Client: This site mixes oily side chains with acidic and basic ones, so a binder has to cover a hydrophobic surface while accommodating the charges around it. The target is a resolvase/invertase-type recombinase catalytic domain-containing protein from Mesorhizobium, and the binder is a 69-residue minibinder.

The target sequence: MALFSFGVRNHVRDRENDAALLRQLVDTLKVVGTKIDRERKGLQVRYRQAAERAAFSMQALENEGGKAISGKVDDLTNAMTQAMQRILFLQDEIAFIEGLRVETIQFARTHNIEISSRSGRDGETRGPVEGDRNA

The starting design: MSPKEEKEAAKRRIVKRLKRMLKGNQEQQAASRREIENGINVEEAKDFLKDRIELEGDLKLAIELVRAL

This is the structural model for those sequences.
């Protein structure tokens, strides 16, 4: 039985509880997406750095050759492949989480549950300067 | 289907999708632990593992929130 705690729920209390839970869920999914995107961006930087090193080593290999240079190119190529696989995995996770966040918002709308997180929405979420909070 | 049954069906669908992501996260953790054990990219694997563990907690919280609806 997945139904917990509240016994026979009335409509008003259920809506208020659902609104709070849905707001928290949407916020949690947004945090998850943000964390994954930050992780992906970090891996993209590492991928580009490895690609630059590989290109330099490939030029050296073409000009001089050598076992040490060939081994370095192989190691960099393997690192690039592993980083790309993780980047692709993280991109799928971002799309998945964003889909769930949208579905959660649609669920709230279907049930007429207000989950708005800000009071001063003048038609847009165009933020004022967020770093402008005074100390 | 009644509104209650539609709500519970939606909750089950969302939980299933979150559990799939949680499983993928746990598989990535296992892979990172294997890299650390084998001495492969240890610093990067530790950073990635830390992020995955934090994410696991957020995913479990999300599942709990859906179930409480």
């Amino acid at each position: 039985m997945a139904l917990f705690s509240f016994g026979v729920r009335n409509h008003v209390r259920d809506r208020e509880n659902d609104a709070a839970l849905l707001r928290q869920l949407v916020d949690t999914l947004k945090v998850v997406g943000t964390k994954i995107d930050r992780e992906r961006k970090g891996l993209q930087v590492r991928y580009r750095q490895a690609a630059e090193r590989a290109a330099f080593s490939m030029q050296a290999l073409e000009n001089e050759g050598g076992k040490a240079i060939s081994g370095k190119v192989d190691d960099l190529t393997n690192a690039m492949t592993q980083a790309m696989q993780r980047i692709l995995f993280l991109q799928d996770e971002i799309a998945f989480i964003e889909g769930l966040r949208v579905e959660t918002i649609q669920f709230a709308r279907t049930h007429n549950i207000e989950i708005s997180s800000r009071s001063g929405r003048d038609g847009e979420t165009r933020g004022p300067v967020e770093g402008d909070r005074n100390a | 289907m009644s509104p209650k049954e539609e709500k519970e069906a939606a909750k089950r669908r969302i939980v299933k999708r979150l559990k799939r992501m949680l499983k993928g996260n746990q598989e990535q953790q296992a892979a990172s632990r294997r890299e650390i054990e084998n001495g492969i990219n240890v610093e990067e694997a530790k950073d990635f593992l830390k992020d995955r563990i934090e994410l696991e907690g957020d995913l479990k919280l999300a599942i709990e929130l859906v179930r409480a609806l």

Consultant: The binder lays two helices against a helical face of the target. All the structures and binding effects we discuss are computed, not measured. Each trial is compared with the working design, the best so far, which is initially the starting sequence.

Client: What does the substitution L55R do?

Consultant: Predicted affinity falls sharply. The binder's Leu55, in the second helix, rests against the target's Val32 and Ile36, whereas the arginine variant has no reliable modelled placement. A likely reason is that a charged group loses its surrounding water here and gets little back from those hydrocarbon side chains.

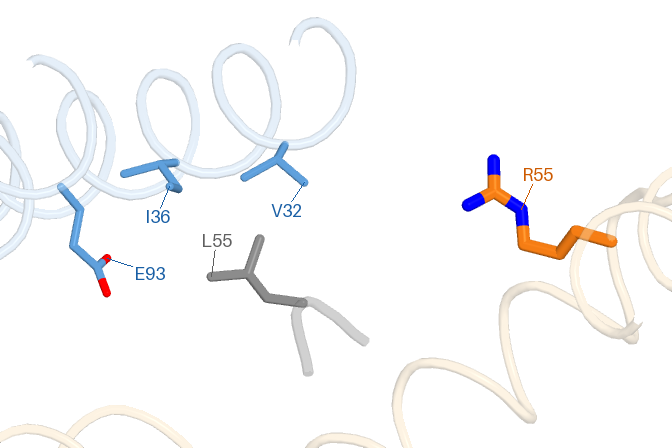
L55R overlaid on the earlier pose, with the old side chain gray, the new one orange, and target Val32, Ile36 and Glu93 blue. Here and below, any dashes link polar atoms that lie close in one sampled model; some don't hold up in repeat predictions, and the text doesn't count them.

Client: And R52K together with L69T?

Consultant: That pair comes out far behind in the prediction. The binder's Arg52 forms salt bridges with target Glu39 and Glu93, and its terminal Leu69 covers target Leu21 and Leu22. No dependable complex emerges afterwards. Lysine may span two acids less well, and threonine offers less oily surface, but either could be responsible.

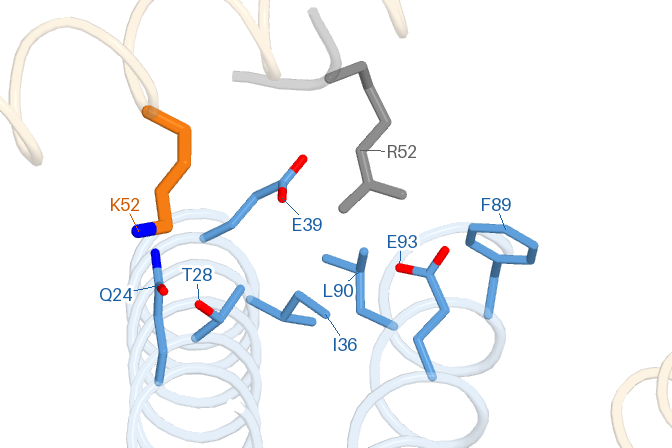
R52K overlaid on the earlier pose, with target residues including Glu39 and Glu93.

Client: How does L59I fare?

Consultant: It is predicted to be tolerated, with no real gain, and is not kept. The binder's Leu59, in the second helix, only grazes target Val32 and Ile97, and isoleucine makes no lasting contact. Those light touches appear dispensable when size and hydrophobicity are preserved.

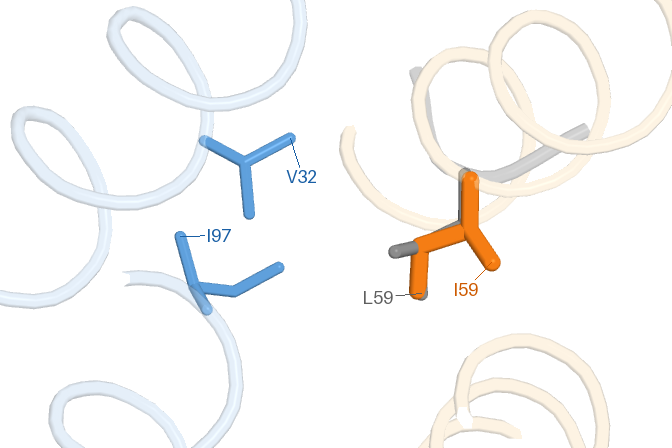
L59I beside target Val32 and Ile97.

Client: What about L18V?

Consultant: Predicted affinity is much lower. Leu18, in the binder's first helix, lies against target Leu100, and with valine the binder cannot be placed with confidence. The shorter side chain may fail to reach its partner, and its branching near the backbone suits a helix less well.

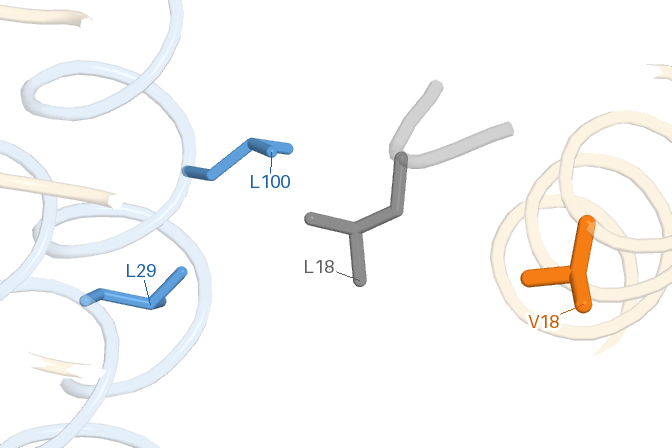
L18V overlaid on the earlier pose, with target Leu29 and Leu100.

Client: Suppose L59Q comes with L65F?

Consultant: Together they are expected to reduce affinity greatly. The binder's Leu65 sits against target Gln24 and Leu25, but the variant's contacts are too uncertain to describe. Phenylalanine might crowd that spot, or polar glutamine might be unwelcome near target Val32 and Ile97.

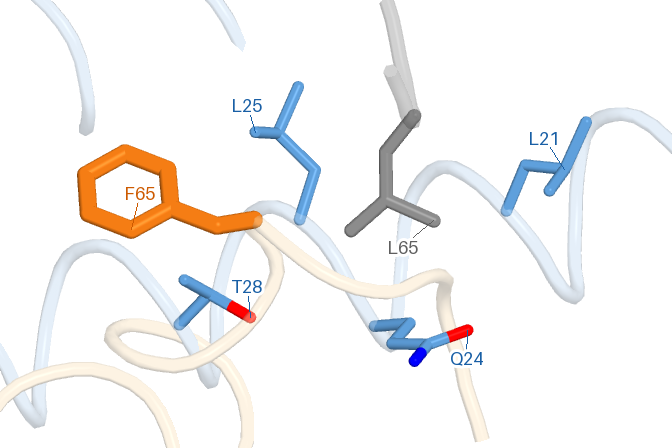
L65F overlaid on the earlier pose, with target Leu21, Gln24, Leu25 and Thr28.

Client: What happens with E54G?

Consultant: Predicted affinity is essentially unchanged, so the working design stays. Binder position 54, in the second helix, only brushes target Lys35 with either residue. Elsewhere, the binder's Glu35 gains a hydrogen bond to target Gln82, without an evident net benefit.

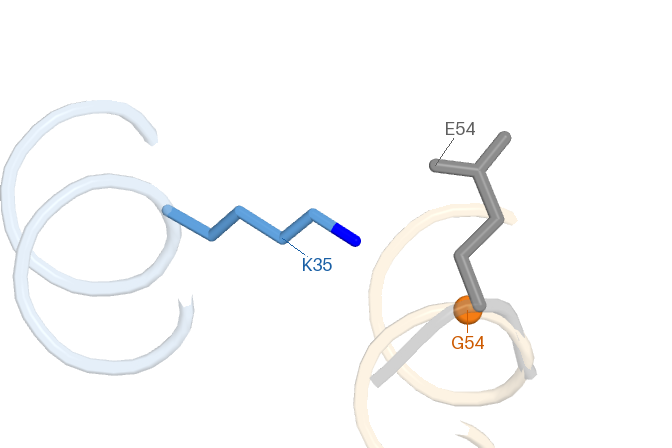
E54G beside target Lys35.

Client: And the trial combining L18I and L55Y?

Consultant: It is predicted to be severely damaging. The two leucines meet target Leu100, Val32 and Ile36, and no convincing arrangement survives their replacement. Isoleucine changes the branching and tyrosine adds a large, polar-tipped ring, so poor fit is plausible at either position.

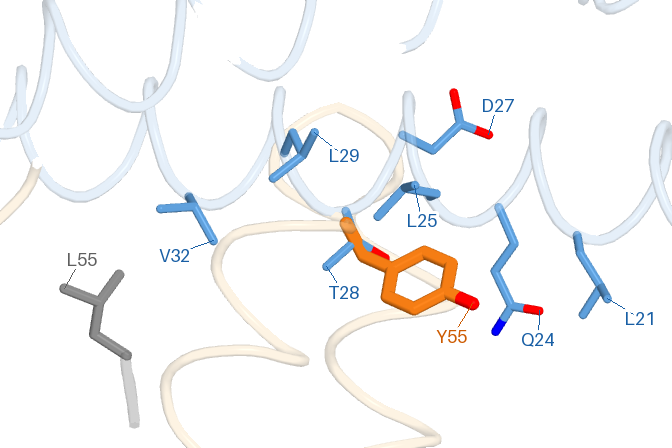
L55Y overlaid on the earlier pose, with target residues including Thr28, Leu29 and Val32.

Client: How about R13N with L55E?

Consultant: Predicted affinity falls steeply. Arg13, in the binder's first helix, pairs with target Glu103, a salt bridge that neutral asparagine cannot make. Glutamate meanwhile puts charge where Leu55 meets target Val32 and Ile36. Both could hurt, though the variant gives no trustworthy structure to check.

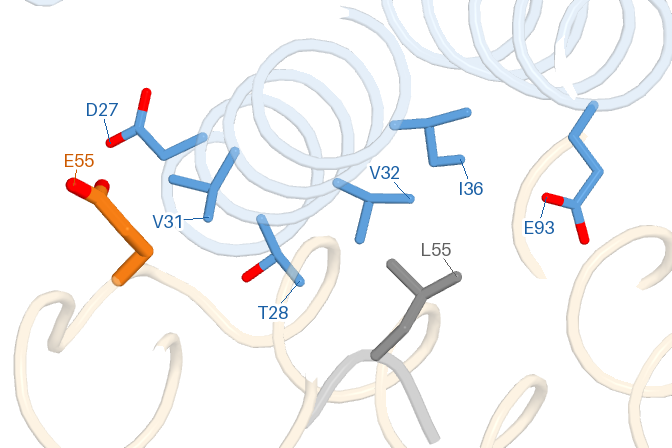
L55E overlaid on the earlier pose, with target residues including Val32, Ile36 and Glu93.

Client: What do D47R and L59E do together?

Consultant: They come out well behind in the prediction, with no settled binding position. The binder's Asp47 has no persistent target partner and Leu59 hardly reaches the target, so lost contacts explain little. A charge at position 59 might disturb the binder's own packing, but the reversal at 47 could also matter.

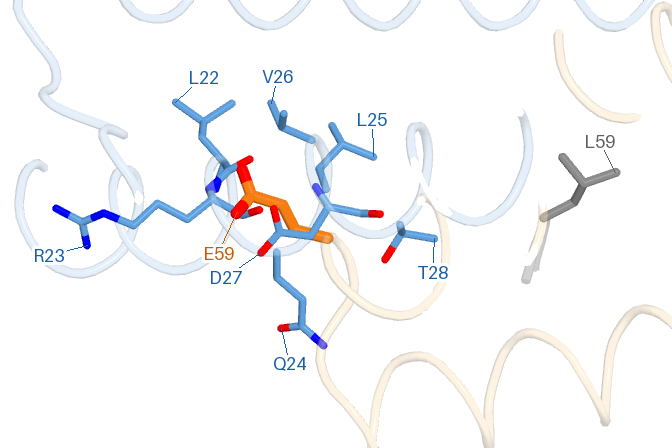
L59E overlaid on the earlier pose, with target residues including Gln24, Leu25 and Thr28.

Client: And I14M plus L59F?

Consultant: Predicted affinity is far lower. Ile14, in the binder's first helix, only skims target Glu103, much as Leu59 skims target Val32 and Ile97. The variant cannot be reliably positioned. Both replacements remain hydrophobic, which suggests a problem of shape.

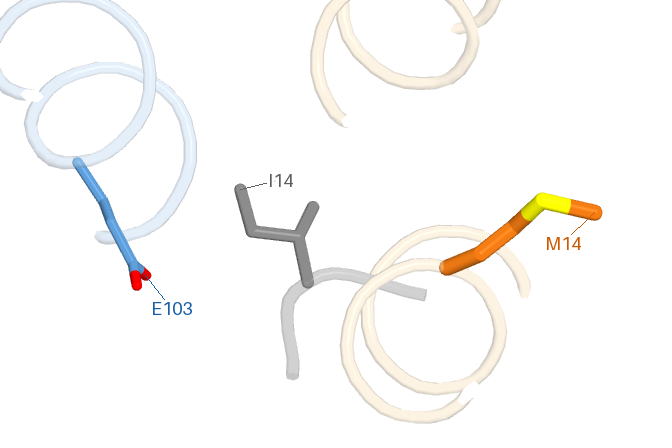
I14M overlaid on the earlier pose, with target Glu103.

Client: What if L55F accompanies L59F?

Consultant: This is expected to reduce affinity heavily. Two rigid rings replace the leucines near target Val32, Ile36 and Ile97, and no credible complex results. Crowding is a reasonable guess, though neither substitution is isolated.

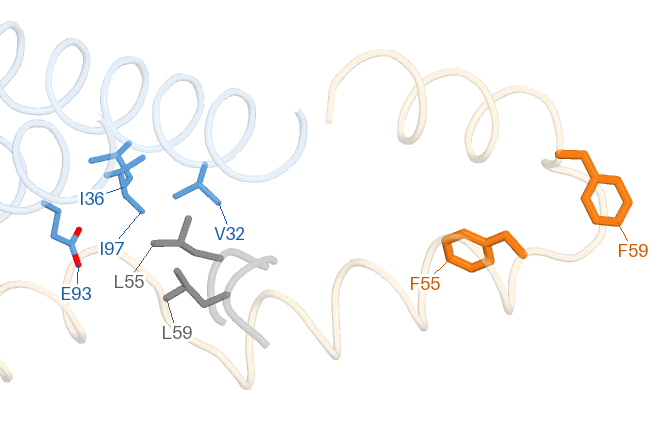
L55F and L59F overlaid on the earlier pose, with target Val32, Ile36, Glu93 and Ile97.

Client: And L59W alone?

Consultant: It is predicted to be very damaging. Leucine's faint contacts with target Val32 and Ile97 give way to an uncertain placement of the whole binder. Since isoleucine is tolerated without those contacts, I infer that tryptophan is too bulky for the space.

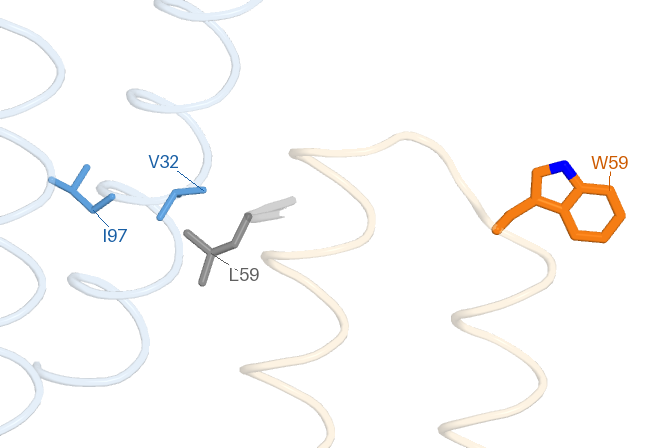
L59W overlaid on the earlier pose, with target Val32 and Ile97.

Client: How does F48S with L65H compare?

Consultant: Predicted affinity is lower. Phe48, in the binder's second helix, leans on target Glu39 and Arg86, while serine instead hydrogen-bonds to Arg86. His65 keeps leucine's target partners, Gln24 and Leu25, but is more polar. The cost could come from lost packing at 48 or a poorer chemical match at 65.

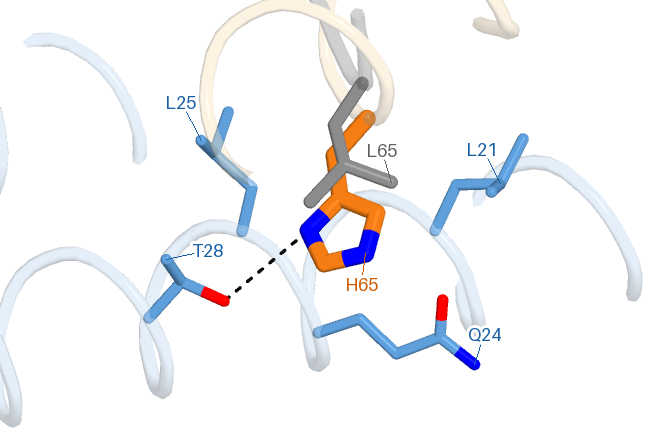
L65H beside target Leu21, Gln24, Leu25 and Thr28.

Client: What does E44L do?

Consultant: Predicted affinity falls a long way. Glu44, in the binder's second helix, lies against target Arg46, and the leucine variant finds no well-defined position. An acid may suit that basic neighbor better, but this contact alone hardly explains so large an effect.

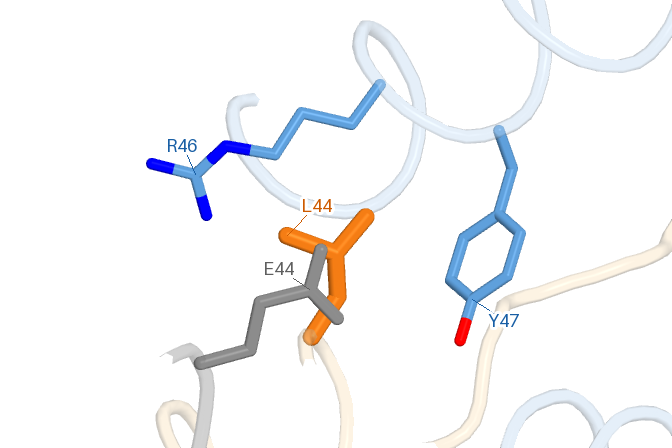
E44L beside target Arg46 and Tyr47.

Client: And F48H?

Consultant: Predicted affinity rises, and this becomes the working design. Where phenylalanine presses on target Glu39 and Arg86, histidine just grazes target Arg46. Elsewhere, binder Arg17 gains a salt bridge to target Asp92, and binder Leu18 meets target Phe96. The binder also loses the contacts of Gln28, Arg52 and Leu55 with target Phe89, Glu93 and Ile36, respectively.

A polar ring may suit this charged neighborhood better, although such mixed changes leave the cause unclear. Serine is polar too, but its pairing with L65H prevents a clean comparison.

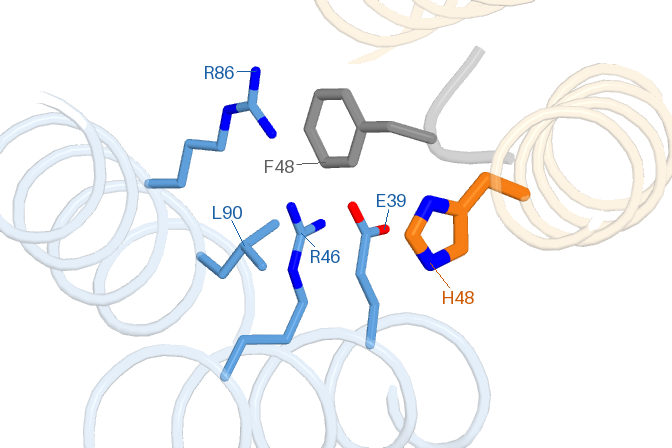
F48H beside target Glu39, Arg46, Arg86 and Leu90.

Client: With His48 in place, what about R52W and D58Y?

Consultant: They come out about level in the prediction, and the pair is not adopted. The binder's Trp52 lies against target Glu39, replacing arginine's salt bridge. Its Tyr58, also in the second helix, trades aspartate's salt bridge with target Lys35 for packing against Thr28, Val31 and Lys35. A gain might cancel a loss, or both substitutions might be neutral.

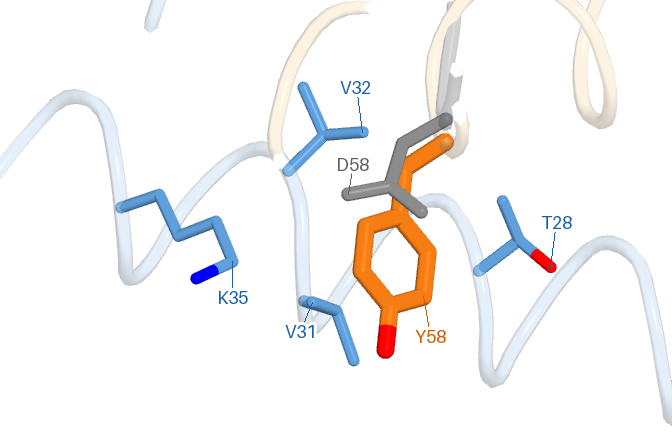
D58Y beside target Thr28, Val31, Val32 and Lys35.

Client: And A10F with D58Y?

Consultant: This pair is expected to enhance affinity, and both substitutions join the working design. Ala10, in the binder's first helix, has no stable target contact, whereas Phe10 reaches target Glu103, Thr104 and Phe107. Tyr58 again exchanges the salt bridge for contact with target Thr28, Val31 and Lys35. Both rings plausibly cover surface that the small residues leave open, but neither can take sole credit.

The binder also shifts. Its Glu6 touches and hydrogen-bonds to target His111, and its Lys7 gains a salt bridge to target Asp18. Its Ile14, Arg17 and Leu18 lose contact with target Leu100, Asp92 and Phe96, respectively.

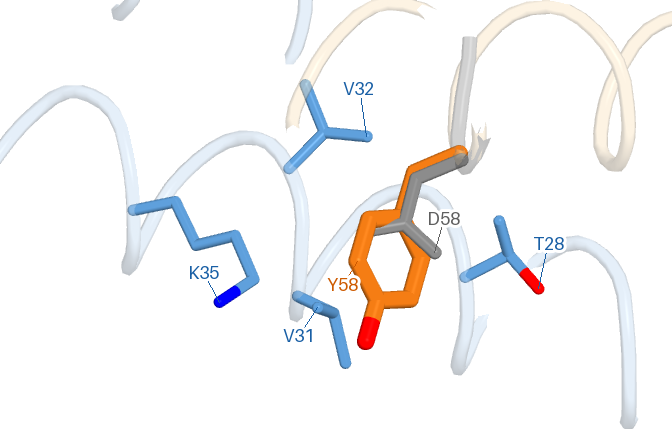
D58Y with target Thr28, Val31, Val32 and Lys35 around it.

Client: Which design is best overall?

Consultant: The one carrying A10F, F48H and D58Y. It comes out far ahead of the start in the prediction, and its interface is modelled with confidence.

Its sequence: MSPKEEKEAFKRRIVKRLKRMLKGNQEQQAASRREIENGINVEEAKDHLKDRIELEGYLKLAIELVRAL

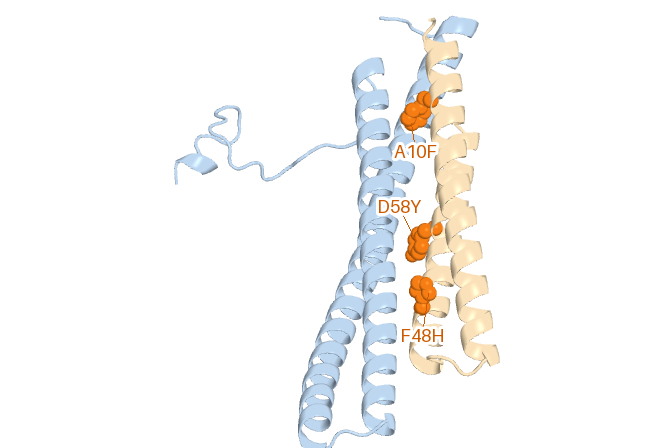
The final complex, with the target pale blue, the binder pale orange, and side chains that differ from the start as orange spheres.

Client: So what does this target want from a binder?

Consultant: The predictions favor an aliphatic center, with binder Leu18 on target Leu100 and binder Leu55 on target Val32 and Ile36, plus leucine or isoleucine at binder position 59. In the model, binder Met21 extends that packing to target Phe96 and Ile97, while binder Leu65 and Leu69 cover target Leu21, Leu22 and Leu25, though none of these is varied alone.

Around that center, they favor histidine at binder position 48, which ends up against target Arg86, and the combination of aromatic Phe10 and Tyr58, facing target Phe107 and Val31, respectively. The best model also keeps complementary charges: binder Lys7 with target Asp18, binder Arg13 and Arg17 with target Glu103, and binder Arg52 with target Glu39 and Glu93.

In the binder, the predictions argue most directly against arginine at 55, valine at 18, tryptophan at 59 and leucine at 44. Other charged or aromatic residues at 55 and 59 also look unfavorable, though that evidence comes only from paired substitutions.